Researcher: What is the target, and where does the binder sit?

Modeller: The target is dephospho-CoA kinase from Lactobacillaceae, which catalyses the last step of coenzyme A synthesis. The binder, a nanobody, lies against a site made mostly of helices and loops. All structures and outcomes here are computed predictions, and none is a measurement.

Researcher: Numbering runs sequentially along each chain, without an antibody scheme.

The target sequence is: MTKVIGLTGGIATGKSTVSDYFKKIGFPIVDADKIAHEILQKKSVQKALIKQFGAEIITGKHVDRKKLGSIVFKNENALNVLNEIVQPKIRRMILKQLKHFKRNNRVVVLDAPILLEQGYQNDVDFLMVVAVDRVTEISRLKQRDSLSNVEAEERINAQMSLNDKKKLADIVIDNSGTIADTELQVLKWLENNLLVR

The starting nanobody is: QVQLVESGGGVVQPGRSLRLSCAASGFLSNLPGVGWYRQAPGKQRELVARIIILIDVTDYADSVKGRFTISRDNSKNTMYLQMNSLKPEDTAVYYCAAATSRGGRVTNRHWGQGTQVTVSS

Co-folded model of the target and the binder:
Amino acid sequence: MTKVIGLTGGIATGKSTVSDYFKKIGFPIVDADKIAHEILQKKSVQKALIKQFGAEIITGKHVDRKKLGSIVFKNENALNVLNEIVQPKIRRMILKQLKHFKRNNRVVVLDAPILLEQGYQNDVDFLMVVAVDRVTEISRLKQRDSLSNVEAEERINAQMSLNDKKKLADIVIDNSGTIADTELQVLKWLENNLLVR
Amino acid sequence: QVQLVESGGGVVQPGRSLRLSCAASGFLSNLPGVGWYRQAPGKQRELVARIIILIDVTDYADSVKGRFTISRDNSKNTMYLQMNSLKPEDTAVYYCAAATSRGGRVTNRHWGQGTQVTVSS
């Protein structure tokens, strides 16, 4: 039976290190961000958008993102309508790709940064959270954003949701060290759960 | 649950620039929209700039168009507001905000604590 690994993380945790490792060892990945970016290419989405926003949002055969954006910019009701059209289609596509990969694979990865916030916890067998220690998170934020220690600590303290994610995780991957250290943690966990070899 | 932290505010002279940052506890991807609002003393909070993430489009209030630029870096889970050619009228508390959704419905709007921008000679 195919196992689904849900992969998520927090600010500056480097989830891509783990995602890249899963790709390297040949696991199929359902990339929720990629699906979201591509959803406007779907004809069913375009038809629903035209019905609600009018045909002027189409230029040629494509959604004119600027015209659609201008309609929804200051209009919260219009933004809600756009979201109500698009988000269920994104979810359906994610579930469809999961079902597709389950046919021929022992493991499938769902890469979804807001996995818990969007309610996918029941669509995965394991929840993997990529995290870093506080010292490393402070250091990476200071370098990335040119922050003082106090400013970086304020941002980290605002991240109480990462701690909540860790409490729900089946495994927390510590990405505070080297890439090799991170990859070894993932491999050991996969071996312990009979997901490789 | 999304938590937002702004930084980069300060006191500057007219014509100068500031760059505001907003760090999110969750990733900005798949949110309906994220943006910057401002509130001057005695005024209502107003939308300044927004990224409509679902369609990957930015837009601006007329009062800042051509001077302000909103952007994001998904790898850093951070949104930015570059404010050029600042005017005294831009003086306000600036807030970042994000809408969250569940099953296609916007359920909450989350606000940062705000960062003060003061433009004075």

Each candidate is built on and compared with the template, the best design so far. What does F27V in CDR1 do?

Modeller: It is predicted to be tolerated, and the template stays. Binder Phe27 rests on target Ile114, whereas the smaller valine finds no lasting partner, so that contact seems dispensable.

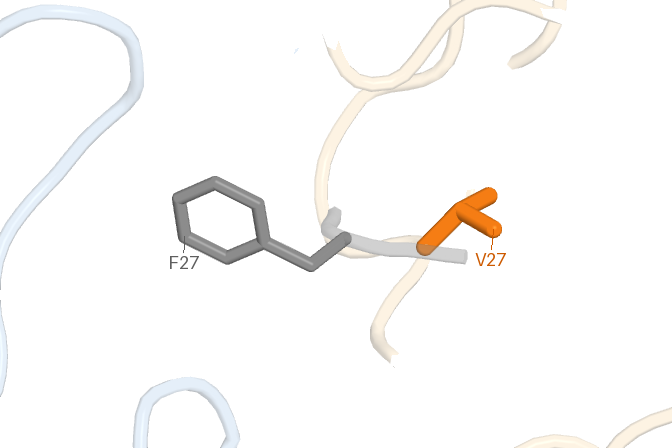
F27V is shown with the old side chain gray and the new one orange; target residues, blue in other close-ups, are too distant to appear. In every panel, a dashed line is a polar contact in that particular model; a bond that most other predictions lack is treated as absent in the text.

Researcher: And I52D in CDR2?

Modeller: It comes out behind in the prediction. Binder Ile52 lies against target Gly69 and Val72, and the aspartate variant cannot be placed reliably. Burying a charge on that nonpolar surface is probably costly.

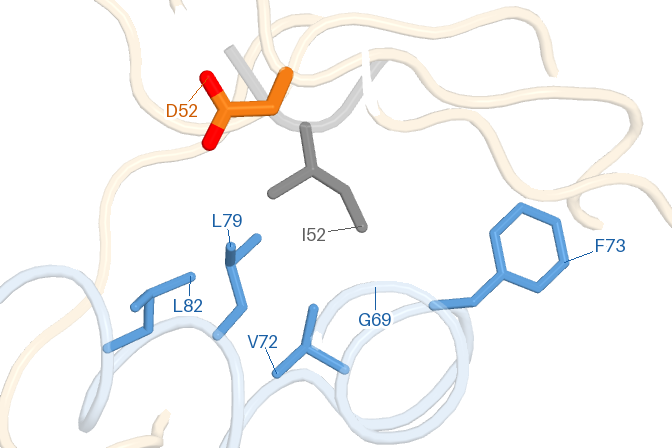
I52D is overlaid on the template's pose beside target Gly69, Val72 and Phe73.

Researcher: What about D59N in CDR2 with V106I in CDR3?

Modeller: The candidate comes out level and is not kept. Binder residue 59 touches target Phe73 with or without its charge. Binder Ile106 keeps valine's contacts with target Asn80 and Asn83, reaches Leu79 and adds a backbone hydrogen bond to Asn80, without net benefit to the pair.

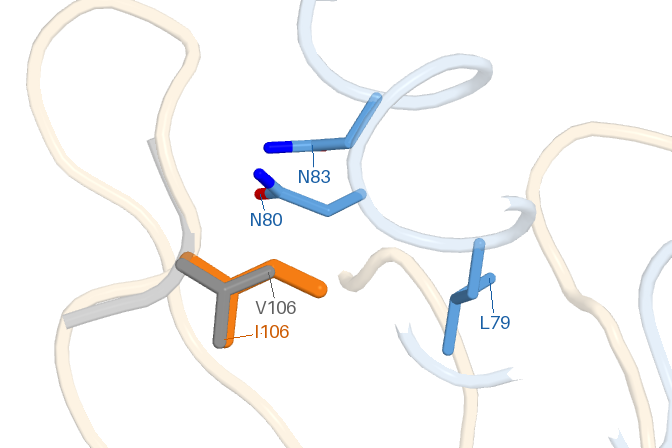
V106I appears with target Leu79, Asn80 and Asn83.

Researcher: How do P32V in CDR1 and I55N in CDR2 fare?

Modeller: Together they are predicted to be damaging. In the template, binder Pro32 meets target Leu79 and Asn83, while binder Ile55 nestles among target Leu40, Leu68 and Leu82. The variant has no dependable placement. A polar amide probably suits those leucines poorly, though either substitution could be responsible.

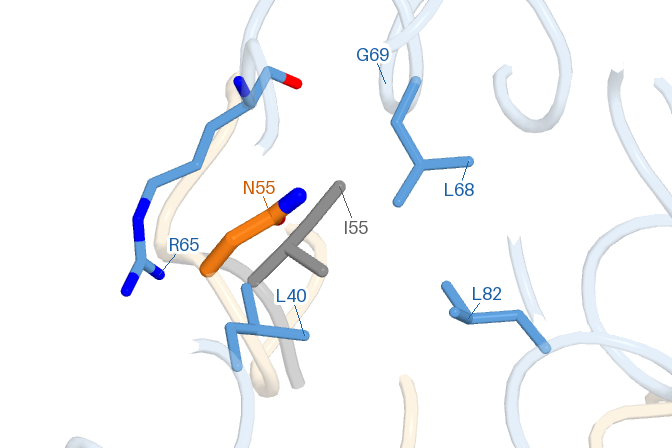
I55N is overlaid on the template's pose near target Leu40, Leu68 and Leu82.

Researcher: And V57W in CDR2 with V106Q?

Modeller: This candidate is less likely to bind, by the model. Binder Val57 sits against target Arg65 and Lys66, where tryptophan may be too bulky, and glutamine replaces a compact nonpolar contact at binder position 106. With the variant's position uncertain, both explanations are tentative.

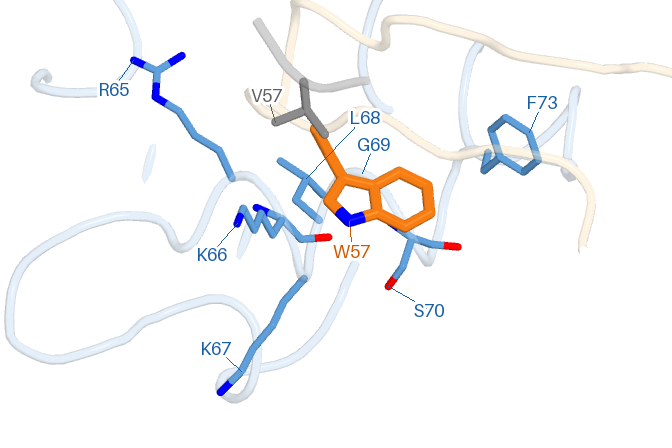
V57W is overlaid on the template's pose by target Arg65, Lys66 and Ser70.

Researcher: What happens with I55L and V106I?

Modeller: The modelled interface improves, and both enter the template. Like isoleucine, binder Leu55 contacts target Leu40, Leu68 and Leu82, with a backbone hydrogen bond to Arg65. Binder Ile106 again reaches target Leu79 and bonds to Asn80. Nearby, binder Leu54 gains target Val86, while binder Ile52 loses target Gly69. A closer hydrophobic fit is plausible, but neither substitution is tested alone.

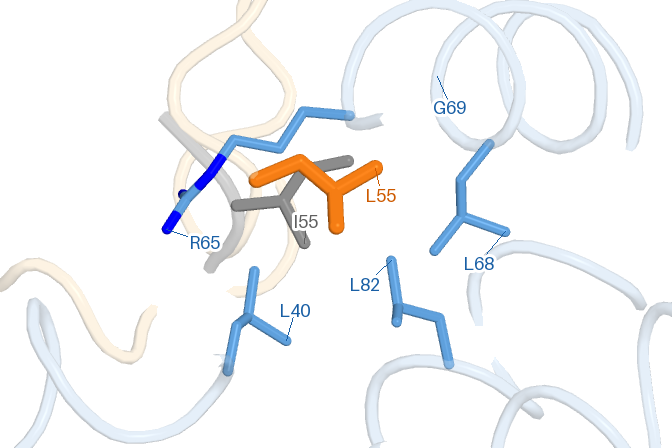
I55L is shown among target Leu40, Arg65, Leu68 and Leu82.

Researcher: What about L54A, next door in CDR2?

Modeller: It is about equal by the score and is not adopted. Alanine keeps leucine's contacts with target Leu82 and Val86 but loses Asn83. Other contacts come and go, including a new hydrogen bond from binder Asp56 to target His37, which may compensate.

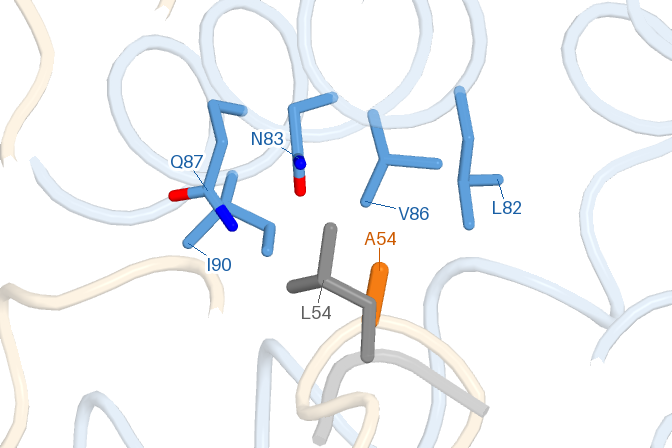
L54A appears with target Leu82, Asn83 and Val86.

Researcher: And N30L in CDR1 with R50Y in CDR2?

Modeller: The modelled interface deteriorates. Binder Leu30 retains the backbone hydrogen bond to target Gln87 and adds contact with Ile114. However, binder Arg50 lies on target Phe73, bonds to its backbone and forms a salt bridge with Glu76, whereas tyrosine only grazes Phe73 and Leu79. Binder Leu54 and Leu55 also lose some packing. Those losses probably outweigh the gains.

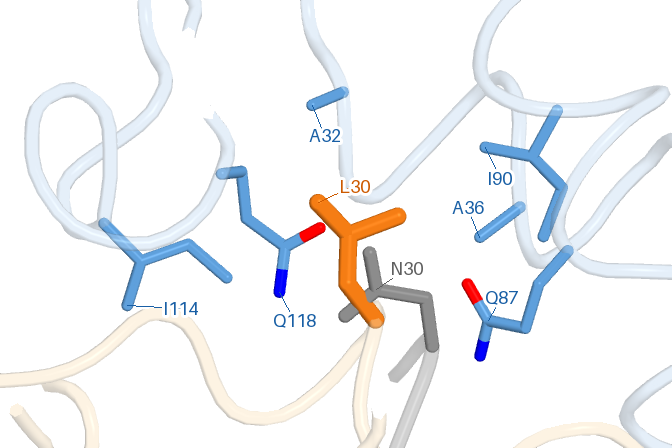
N30L is shown with target Gln87, Ile90 and Ile114.

Researcher: What does P32V do alone?

Modeller: It is predicted to be advantageous and joins the template. Proline's packing against target Leu79 and Asn83 gives way to a light brush with Asn83 and Gln87, which does not explain the gain. The nanobody shifts, however: its framework gives up contacts with target Arg155, Ala158 and Gln159, while binder Ala24, Phe27 and Asn30 reach target Ile11, Thr8 and Pro113, respectively. This result points to I55N as the likelier problem in the earlier pair.

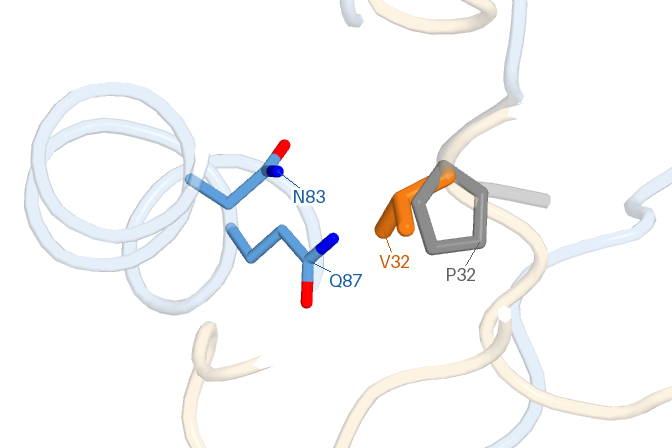
P32V appears beside target Asn83 and Gln87.

Researcher: How about L55Q with R109Y in CDR3?

Modeller: That candidate comes out far behind in the prediction, with no trustworthy placement. Glutamine brings a polar group to the target's leucine cluster, and tyrosine cannot reproduce binder Arg109's salt bridge with target Glu76. Either or both could matter.

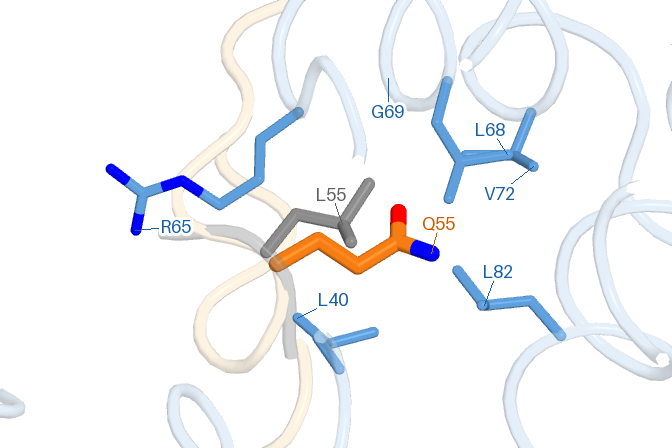
L55Q is overlaid on the template's pose among target Leu40, Leu68 and Leu82.

Researcher: And I53T in CDR2 with I106V?

Modeller: The pair is inferior by the score. Binder Thr53 loses isoleucine's contact with target Thr13. Binder Val106 touches target Asn80 but lacks isoleucine's backbone bond to it and its reach to Glu76 and Leu79. The pose shifts too, and reduced packing at either position may be the cause.

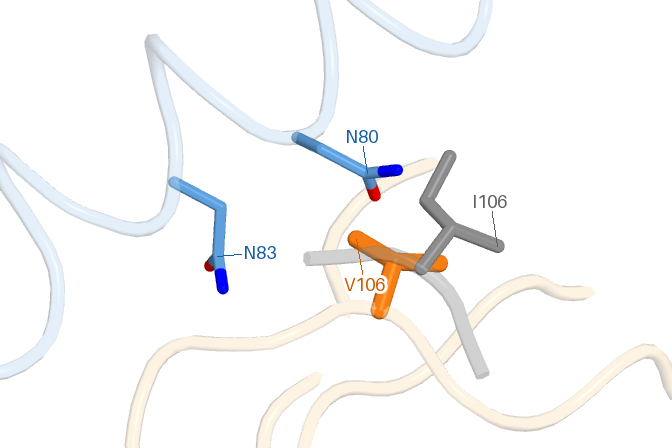
I106V is shown with target Asn80 and Asn83.

Researcher: What about V57I with D59N?

Modeller: They are predicted to be damaging. Binder residue 57 still meets target Arg65. Binder Asn59 keeps target Phe73 but trades aspartate's hydrogen bond to Ser70 for contact with Gly69. The nanobody sits differently, and D59N is tolerated in the earlier pairing, so blame is unclear.

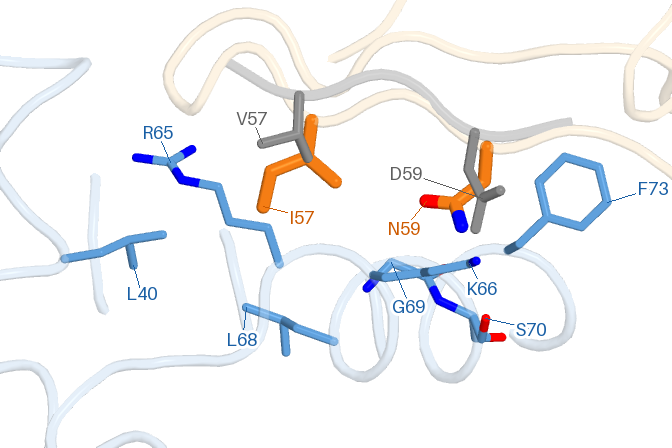
D59N and V57I appear with target Arg65, Gly69, Ser70 and Phe73.

Researcher: And L55Y with G104V in CDR3?

Modeller: This candidate is far less likely to bind, by the model, and its pose is unresolved. Tyrosine may be too large and polar for binder Leu55's place among the target leucines. Valine could also restrict the loop at binder Gly104, which only skims the target.

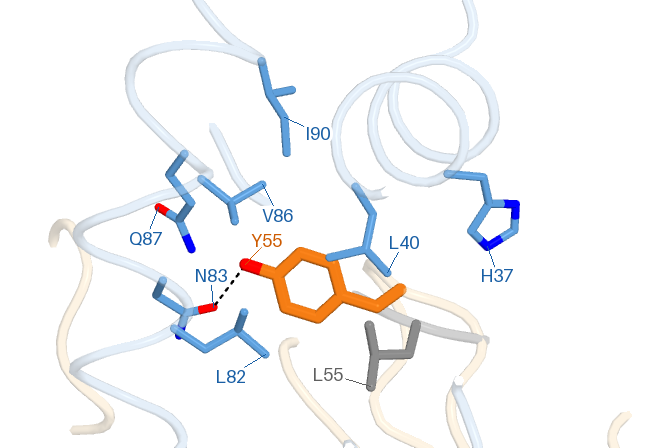
L55Y is shown with target His37, Leu40, Leu82 and Val86.

Researcher: How does L54Y fare with R105S in CDR3?

Modeller: It comes out behind in the prediction. Binder Tyr54 keeps target Leu82 and Val86, adds Gln87 and Ile90, and hydrogen-bonds to Asn83. Binder Ser105 hydrogen-bonds to target Glu84, replacing arginine's salt bridge there and its packing against Asn80. The lost charge pair or the candidate's different pose may outweigh tyrosine's added contacts.

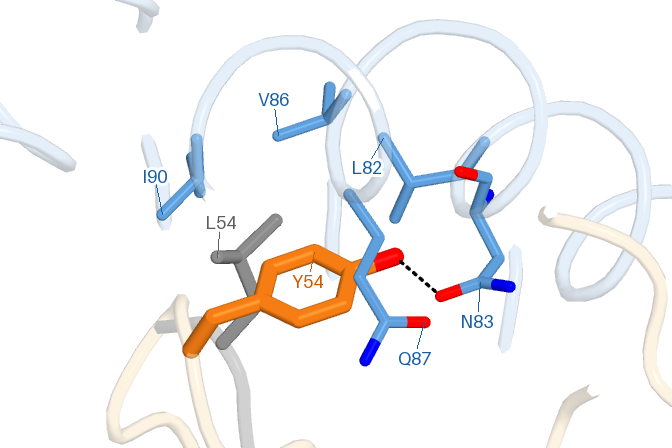
L54Y appears with target Leu82, Asn83, Val86, Gln87 and Ile90.

Researcher: What about T58A in CDR2 with G104Y?

Modeller: The pair comes out ahead in the prediction and is carried forward. Binder Ala58 makes a backbone hydrogen bond to target Lys66, where threonine has no persistent contact. Binder Tyr104 spreads over target Asn83, Glu84, Gln87 and Pro88, a surface glycine hardly reaches. Binder Ile52 gains target Leu79, while CDR1 loses target Thr8 and Pro113. Both substitutions plausibly help, but their shares cannot be separated.

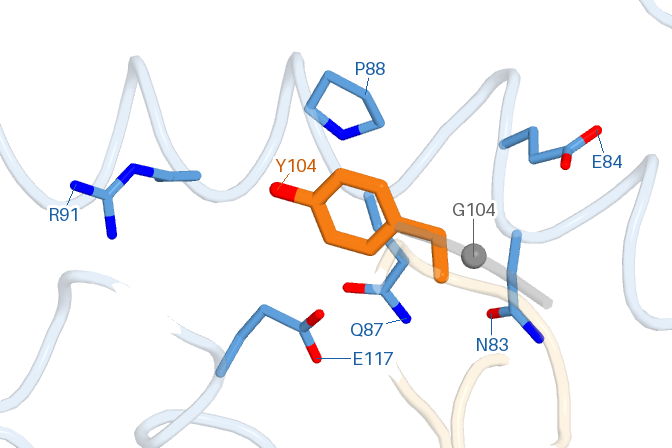
G104Y is shown with target Asn83, Glu84, Gln87 and Pro88.

Researcher: Which design ranks highest overall?

Modeller: The one carrying P32V, I55L, T58A, G104Y and V106I. It is far superior to the start by the score, and its interface is predicted with confidence.

Its sequence is: QVQLVESGGGVVQPGRSLRLSCAASGFLSNLVGVGWYRQAPGKQRELVARIIILLDVADYADSVKGRFTISRDNSKNTMYLQMNSLKPEDTAVYYCAAATSRGYRITNRHWGQGTQVTVSS

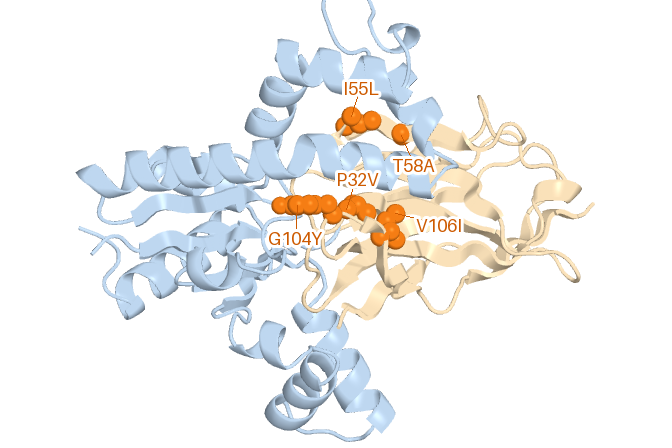
The final complex has the target pale blue, the binder pale orange and side chains differing from the start as orange spheres.

Researcher: So what does this target want from a binder?

Modeller: The predictions favor a nonpolar CDR2 against the target's helices, with binder Leu55 among target Leu40, Leu68 and Leu82, and binder Ile52 on target Val72 and Leu79. Binder position 54 accepts leucine or alanine, and position 32 does better with valine than proline. Binder Ile106 and Tyr104 extend the packing, each favored as part of a pair. Around them, binder Arg50 and Arg109 pair with target Glu76, and binder Arg105 with target Glu84.

The predictions disfavor aspartate at binder position 52. On the weaker evidence of paired substitutions, they also argue against polar or aromatic residues at 55, extra bulk at 57 and replacing those arginines.